Substitutions in a minibinder against spinach ribosomal protein uS9c

The target is small ribosomal subunit protein uS9c from Spinacia oleracea.

Target sequence: TSATAPVEVAETADLEKFVKSRLPGGFAAQTVIGTGRRKCAIARVVLQEGTGKFIINYRDAKEYLQGNPLWLQYVKTPLATLGYETNYDVFVKAHGGGLSGQAQAISLGVARALLKVSASHRAPLKQEGLLTRDSRIVERKKPGLKKARKAPQFSKR

Starting binder sequence: MERLLRLMRQLIEDLENIRRRMRDVREEMRDDAEEDDPESPEGRRFMALLRRVLREYQRRHEIVMENMVEVHQAIMRAMQ

Modelled complex:
Amino acid sequence: TSATAPVEVAETADLEKFVKSRLPGGFAAQTVIGTGRRKCAIARVVLQEGTGKFIINYRDAKEYLQGNPLWLQYVKTPLATLGYETNYDVFVKAHGGGLSGQAQAISLGVARALLKVSASHRAPLKQEGLLTRDSRIVERKKPGLKKARKAPQFSKR
Amino acid sequence: MERLLRLMRQLIEDLENIRRRMRDVREEMRDDAEEDDPESPEGRRFMALLRRVLREYQRRHEIVMENMVEVHQAIMRAMQ
Repeated sequence: TSATAPVEVAETADLEKFVKSRLPGGFAAQTVIGTGRRKCAIARVVLQEGTGKFIINYRDAKEYLQGNPLWLQYVKTPLATLGYETNYDVFVKAHGGGLSGQAQAISLGVARALLKVSASHRAPLKQEGLLTRDSRIVERKKPGLKKARKAPQFSKR
Repeated sequence: MERLLRLMRQLIEDLENIRRRMRDVREEMRDDAEEDDPESPEGRRFMALLRRVLREYQRRHEIVMENMVEVHQAIMRAMQ
């Protein structure tokens, strides 16, 4: 392994070290994109390693969500579930629907992006119901005669 | 020799992962252009972000390809 050793043996060890050092943090696990859809809302979420920034439509998430603590908590829940709330910066472009629908779409988009980071994230996110649309808002029935799904014939003439 | 083959297999897997992520970025760029206004200021900024992400993966792809050439040559030399 000294200067008199075969160059290929020393080169092999140096080559392995060189290959591993060229991209700290790995070759494939840097920036990922997840998309969430809820009702008419679409959210495209870009995750990258960082310090915990959460930007929605180029505004701080708190500002964008009008200080609503429930919506702010909801969009951060997938990161909090995995303990990554301060490890990633999140950039979201959201459009369509209302802010409640957008918050749900963002949460789904964050969860889907986290699946692209590692498949091992699937089980915790699935257990908390963070990978599926919550259709209970649309299909949940209170006691009574609320039949939101039953539509009379509509004539648009 | 075994280490060189293992290193090559890891590089191949890395290359496949990078290609998959580039495909995902390109698909998101296409879908975004169809689902939102790409000419708005927000749309242009977001598309620029996605292009930067794609360029970073392209750079990583080139680095992996360069590493694979070096490892391949080391394997060929060891086979002498």

All structures and outcomes described here are model-based predictions, and none has been tested experimentally.

1. Two substitutions are made in the starting binder, which is the first parent: Arg21Gln and Asp31Gln. The predicted outcome for binding is a decline. In the parent, Arg21 in helix 1 hydrogen-bonds to the backbone of target Ala28 and Lys116 and rests against target Val32, while binder Asp31 only grazes target Arg44. The variant cannot be placed reliably on the target. Losing the reach of arginine is a plausible cause, although the substitutions are not tested separately. The parent is retained.

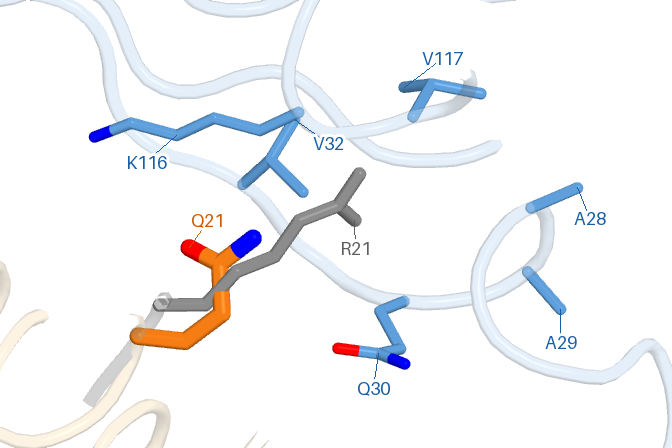
Arg21Gln near target Ala28, Val32, Lys116 and Val117, with the old side chain in gray, the new one in orange and target residues in blue. Each close-up shows one of several predicted models, with close polar atoms joined by dashes; the description keeps to bonds found in a majority of the models.

2. Binding is examined for the Ile18Thr, Tyr57His design, and the predicted result is a gain over the parent. In helix 2, His57 preserves the tyrosine's packing and backbone hydrogen bond with target Thr31 and adds contact with target Gln30. In helix 1, Thr18 gives up the isoleucine's contact with target Phe27. New hydrogen bonds join binder Asp14 to target Gln30 and binder Glu56 to target Thr31. The smaller side chains may let this polar patch fit more closely, but neither can be credited alone. This design becomes the parent.

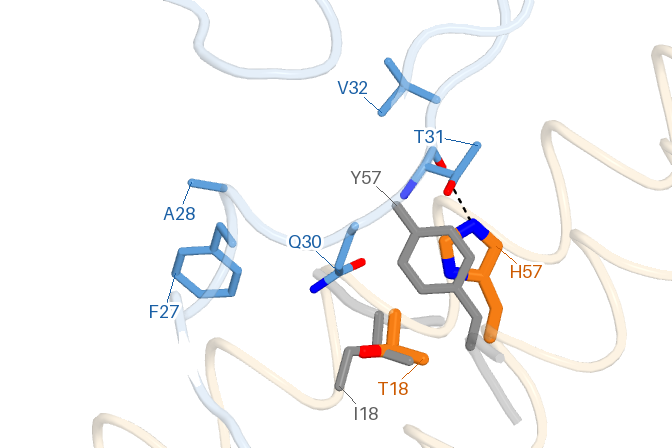
Tyr57His and Ile18Thr with target Phe27, Gln30 and Thr31.

3. Much weaker binding is computed for Asp14Thr with Asn67Tyr. In the parent, Asp14 contacts target Phe27 and Gln30, and Asn67 in helix 2 lies against target Val19 while hydrogen-bonding to target Arg22. No dependable bound arrangement emerges for the variant. Tyrosine may be hard to accommodate in the asparagine's place, though Thr14 could also contribute. Neither is kept.

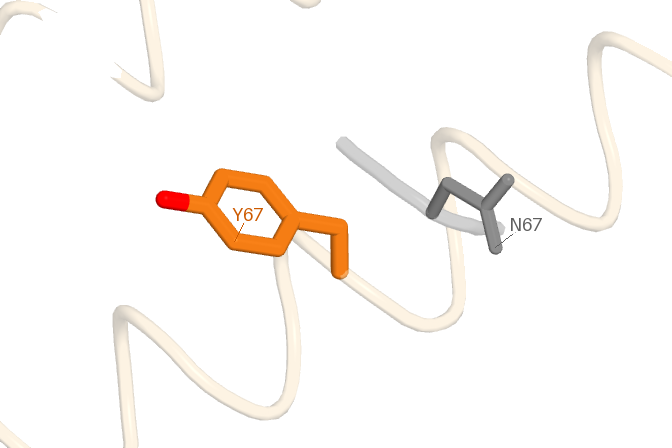
Asn67Tyr, with the parent binder superimposed on the variant's pose.

4. The binder receives Asn17Arg and Thr18Val, and the predicted outcome is essentially no change. Both original helix 1 residues only skim target Gln30, whereas both replacements lie against target Phe27. The added packing may be offset by losses elsewhere, including the hydrogen bond from binder Asp14 to target Gln30. The parent stands.

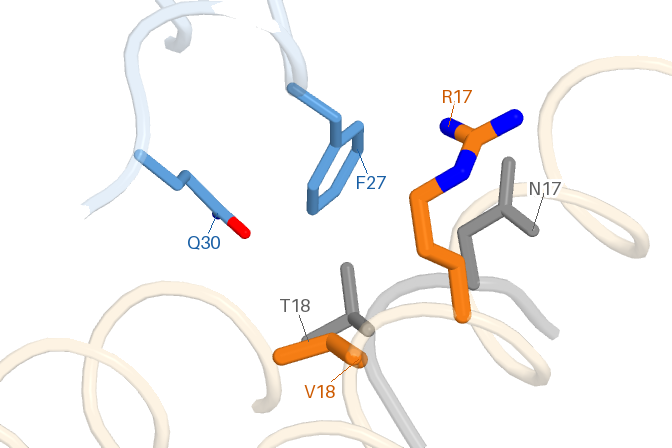
Thr18Val and Asn17Arg with target Phe27 and Gln30.

5. For the Arg45Ile, Asn67Trp design, the modelled result is a probable loss of binding relative to the parent. Ile45 maintains the arginine's contact with target Tyr58. Trp67 spreads over a hydrophobic target surface that includes Leu15, Phe18 and Val19, but lacks the hydrogen bond to target Arg22, and binder Leu4 and Leu11 lose contacts. As with design 3, a large ring at position 67 may disturb the surrounding fit. The parent is retained.

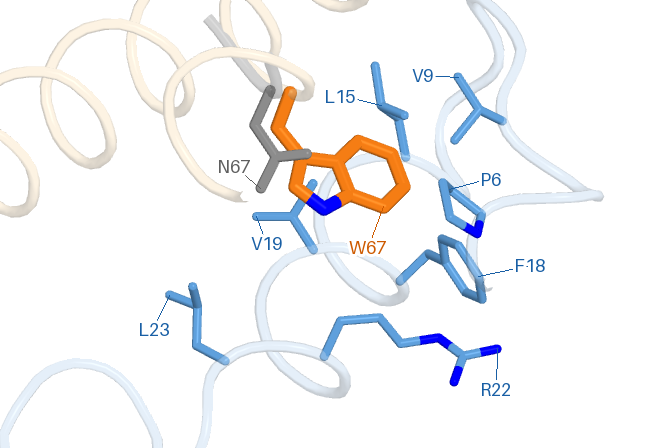
Asn67Trp with target Pro6, Val9, Leu15, Phe18, Val19 and Arg22.

6. Computed binding is far weaker with Thr18Gln and His57Thr. The parent's His57 sits against target Gln30 and Thr31 and bonds to the latter's backbone, while binder Thr18 makes only marginal contact. The variant has no well-defined position on the target. Threonine may be too short to supply the bond that both histidine and tyrosine make, although an effect of Gln18 cannot be excluded. Both substitutions are dropped.

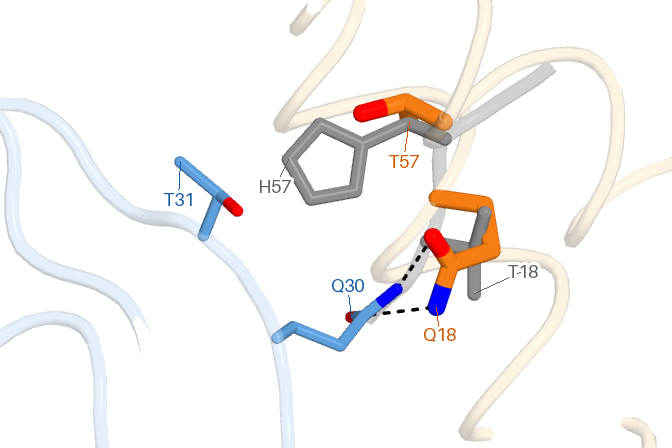
His57Thr and Thr18Gln with target Gln30 and Thr31.

7. Thr18Leu and Phe46Trp are introduced, and the predicted outcome is a large decline in binding. In the parent, Phe46 in helix 2 nestles among target Arg44, Val46 and Lys93 on the strands, and binder Thr18 lies at the fringe of target Gln30. The variant's placement is too uncertain for contacts to show whether one substitution or the combination is responsible. The parent is unchanged.

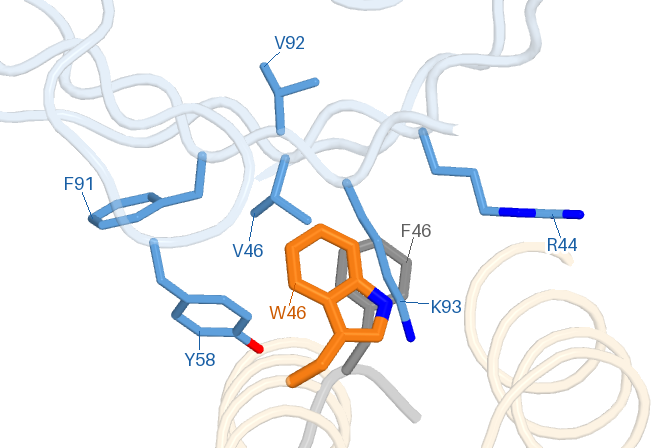
Phe46Trp with target Arg44, Val46, Tyr58 and Lys93.

8. Binding is examined for Asn17Arg with Glu56Gln, and the prediction is approximate parity with the parent. Arg17 remains peripheral, brushing target Phe27 and Gln30. Gln56 hydrogen-bonds to target Thr31 as the glutamate does, which suggests that this interaction needs a polar group but no charge. Neither substitution is carried forward.

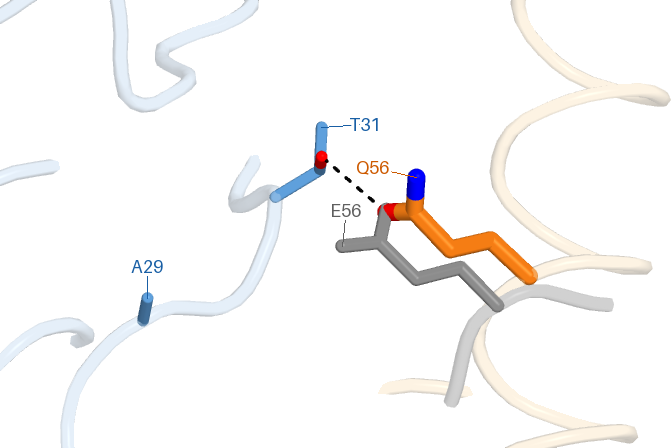
Glu56Gln with target Ala29 and Thr31.

9. Essentially unaltered binding is computed for Glu13Val with Asp14Gln. Binder position 13 has no persistent contact in either form. Gln14 exchanges the aspartate's packing with target Phe27 and hydrogen bond to target Gln30 for glancing contacts, while binder Leu11 gains target Leu23. The Asp14 interactions therefore appear replaceable, which points toward Tyr67 as the likelier difficulty in design 3. The parent stands.

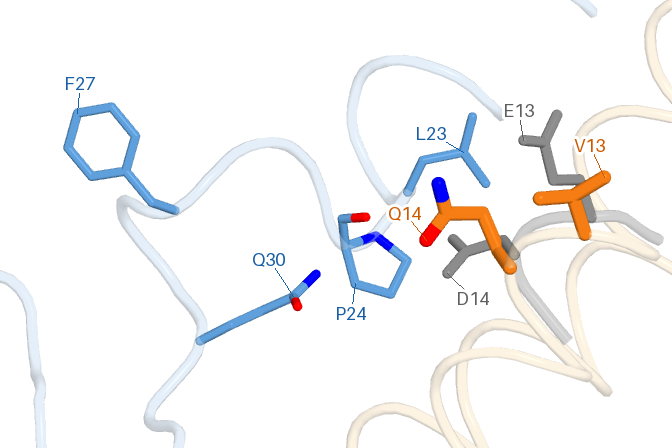
Asp14Gln and Glu13Val with target Leu23, Pro24, Phe27 and Gln30.

10. The substitutions Arg3Asn and Glu35Asp are made, with no appreciable change in predicted binding. Asn3 still touches target Thr12 but loses the salt bridge to target Glu16. At the other end of helix 1, Asp35 retains the salt bridges to target Arg37 and Arg44, so either length of acidic side chain seems to suit this basic patch. The parent is retained.

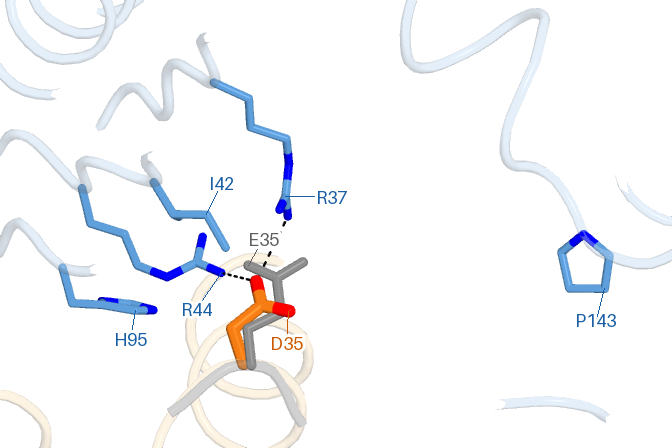
Glu35Asp with target Arg37, Ile42, Arg44 and His95.

11. For the Arg3Met, Arg77Asn design, modelled binding is on a par with the parent. Met3 keeps contact with target Thr12, but the salt bridges from binder Arg3 to target Glu16 and binder Arg77 to target Glu11 both disappear. These pairs near the binder's termini seem to contribute little, perhaps because water competes for them. Neither substitution is kept.

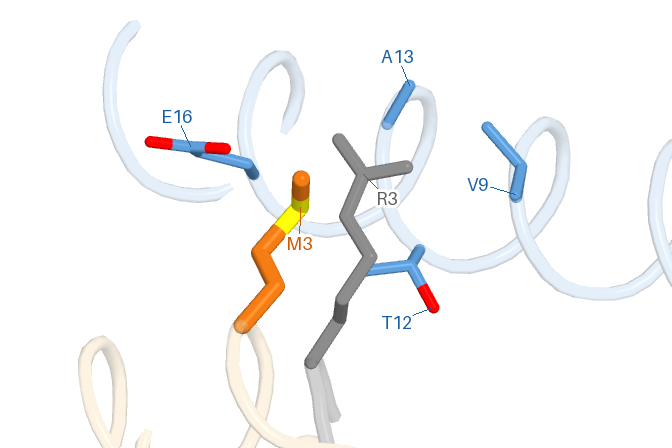
Arg3Met with target Val9, Thr12, Ala13 and Glu16.

12. Weaker binding is computed for Asp14Glu with His57Phe. Glu14 contacts target Pro24 in place of Phe27 and Gln30. Binder Phe57 lies against target Ala29 and Thr31, but its ring cannot hydrogen-bond to the backbone, and the bond from binder Glu56 to target Thr31 is also lost. Because design 9 tolerates losing the Asp14 contacts, the missing bonds to Thr31 are the likelier explanation. The parent is unchanged.

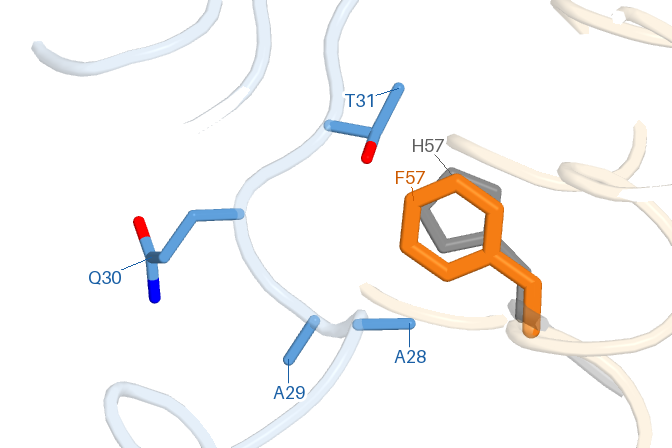
His57Phe with target Ala28, Ala29, Gln30 and Thr31.

13. Helix 2 of the binder receives Arg60Phe and Ile63Gln, and predicted binding is about the same. Phe60 loses the arginine's hydrogen bond to the backbone of target Gly26, but keeps target Leu23 and Gln30 and adds Phe27. Binder position 63 shifts from target Arg22 to Leu23. Aromatic packing may compensate for the lost polar interaction. The parent stands.

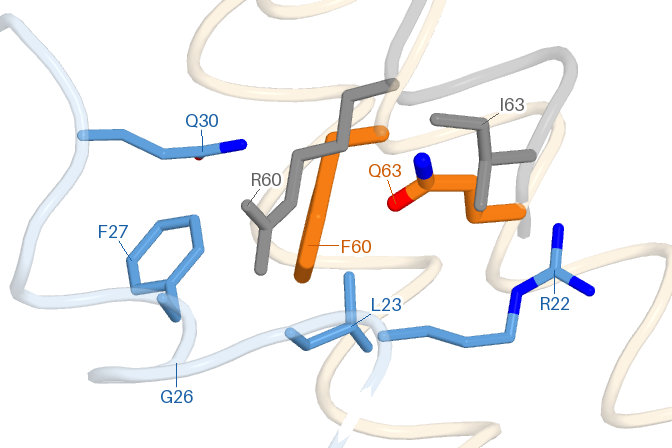
Arg60Phe and Ile63Gln with target Arg22, Leu23, Gly26, Phe27 and Gln30.

14. Binding is examined for Asn17Met with Glu66Asp, and the predicted result is near parity with the parent. Met17 reaches target Phe27, and Asp66 preserves the glutamate's salt bridge to target Arg22. As in design 4, new packing from position 17 coincides with lost contacts at binder Leu11 and Asp14, which may cancel any benefit. Neither substitution is kept.

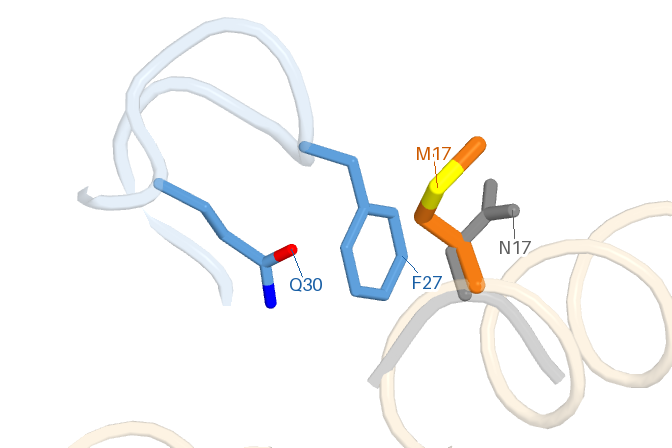
Asn17Met with target Phe27 and Gln30.

15. Computed binding is largely unaltered by Phe46Trp with Ala74Arg. Trp46 occupies the phenylalanine's site and extends to target Phe91 and Val92, without the former backbone hydrogen bond to target Tyr58. Binder Arg74 adds a salt bridge to target Glu11, while binder Arg3 and Asp32 lose salt bridges. Tryptophan can evidently fit here, so the decline in design 7 may reflect Leu18 or that particular pairing. The parent is retained.

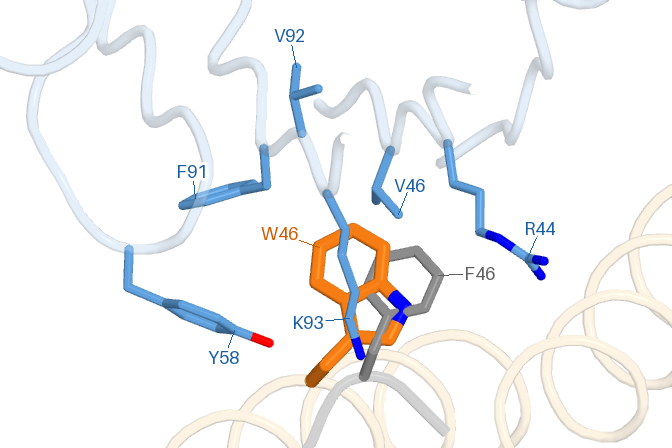
Phe46Trp with target Arg44, Val46, Tyr58, Phe91, Val92 and Lys93.

16. Glu28Thr and Glu35Met are introduced into helix 1, and the predicted outcome is a decline in binding. In the parent, both glutamates pair with target Arg44, with Glu28 also bonding to target Thr35 and Glu35 to target Arg37. The replacements merely rest against target Arg44 and Lys93, respectively, and binder Asp32 also loses its bridge to Arg44. Reduced charge complementarity with the basic strands is the likely cause. Both substitutions are dropped.

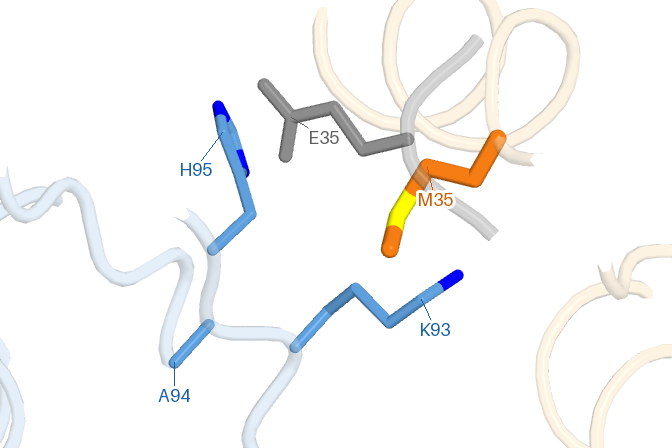
Glu35Met with target Lys93, Ala94 and His95, with the parent binder superimposed on the variant's pose.

17. For the Asn17Arg, Glu70Leu design, the modelled result is a gain in binding over the parent. Glu70 in helix 2 scarcely reaches target Leu15, whereas Leu70 lies against target Phe18. Binder Arg17 contacts target Phe27. Since Asn17Arg brings no net gain in designs 4 and 8, placing leucine beside a hydrophobic face of the target helix is the likelier source, although it is not tested alone. This design becomes the parent.

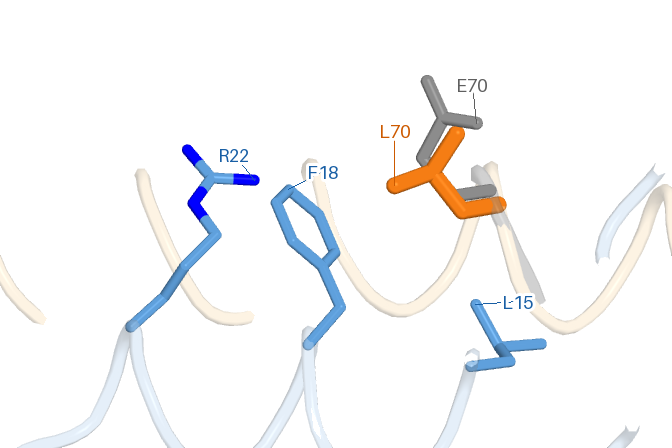
Glu70Leu with target Leu15, Phe18 and Arg22.

18. Tighter binding is computed for Asp32Val with Gly43Thr. Val32 stays against target Arg44 but gives up the aspartate's salt bridges to target Arg44 and Lys93. Binder Thr43 lightly touches target Lys93, where glycine has no lasting contact. Farther away, binder Gln10 and Leu11 gain packing with target Phe27. The local contacts do not readily explain the gain, though replacing glycine might steady helix 2, or removing a charge might ease repulsion among the binder's acidic residues. Both substitutions are kept.

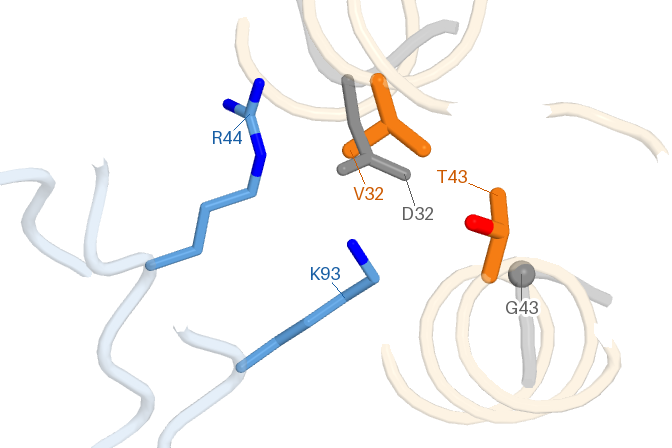
Asp32Val and Gly43Thr with target Arg44 and Lys93.

Design 18 is the best overall and carries Asn17Arg, Ile18Thr, Asp32Val, Gly43Thr, Tyr57His and Glu70Leu. Its predicted binding is far better than that of the starting binder, and its interface is modelled with moderate confidence.

Final binder sequence: MERLLRLMRQLIEDLERTRRRMRDVREEMRDVAEEDDPESPETRRFMALLRRVLREHQRRHEIVMENMVLVHQAIMRAMQ

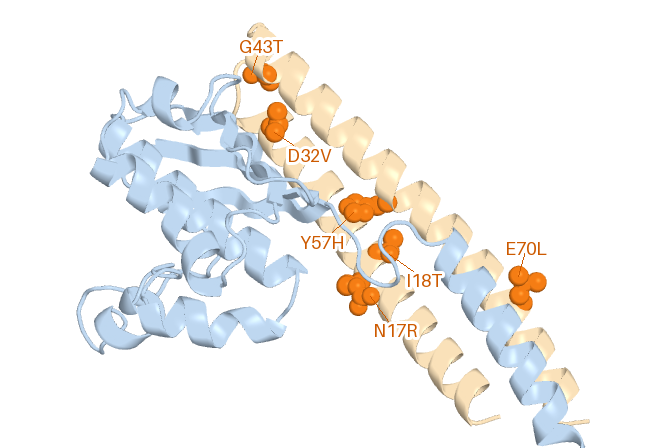
The final complex, with the target in pale blue, the binder in pale orange and side chains that differ from the start as orange spheres.

The predictions favor a binder that matches three regions of this target. Against the basic strands, they favor acidic residues at binder positions 28 and 35, facing target Arg44 and Arg37, with glutamate or aspartate acceptable at 35. An aromatic residue at 46 fits against target Val46 and Lys93. Position 32 need not be acidic, and valine there is favored together with threonine at 43.

Around target Phe27 to Thr31, the predictions favor a hydrogen-bonding ring at binder position 57, best seen as histidine paired with threonine at 18, along with an arginine at 21 that reaches the target backbone. Along the target helix bearing Leu15, Phe18 and Val19, they favor aliphatic residues such as binder Leu70, with a compact polar Asn67 and an acid at 66 engaging target Arg22. Binder positions 3, 17, 60, 63 and 77 appear more permissive.

The predictions disfavor removing the acids at binder positions 28 and 35 together. With the caveat that every substitution is assessed in a pair, they also weigh against glutamine at 21, threonine or phenylalanine at 57, leucine or glutamine at 18, and bulky aromatics at 67.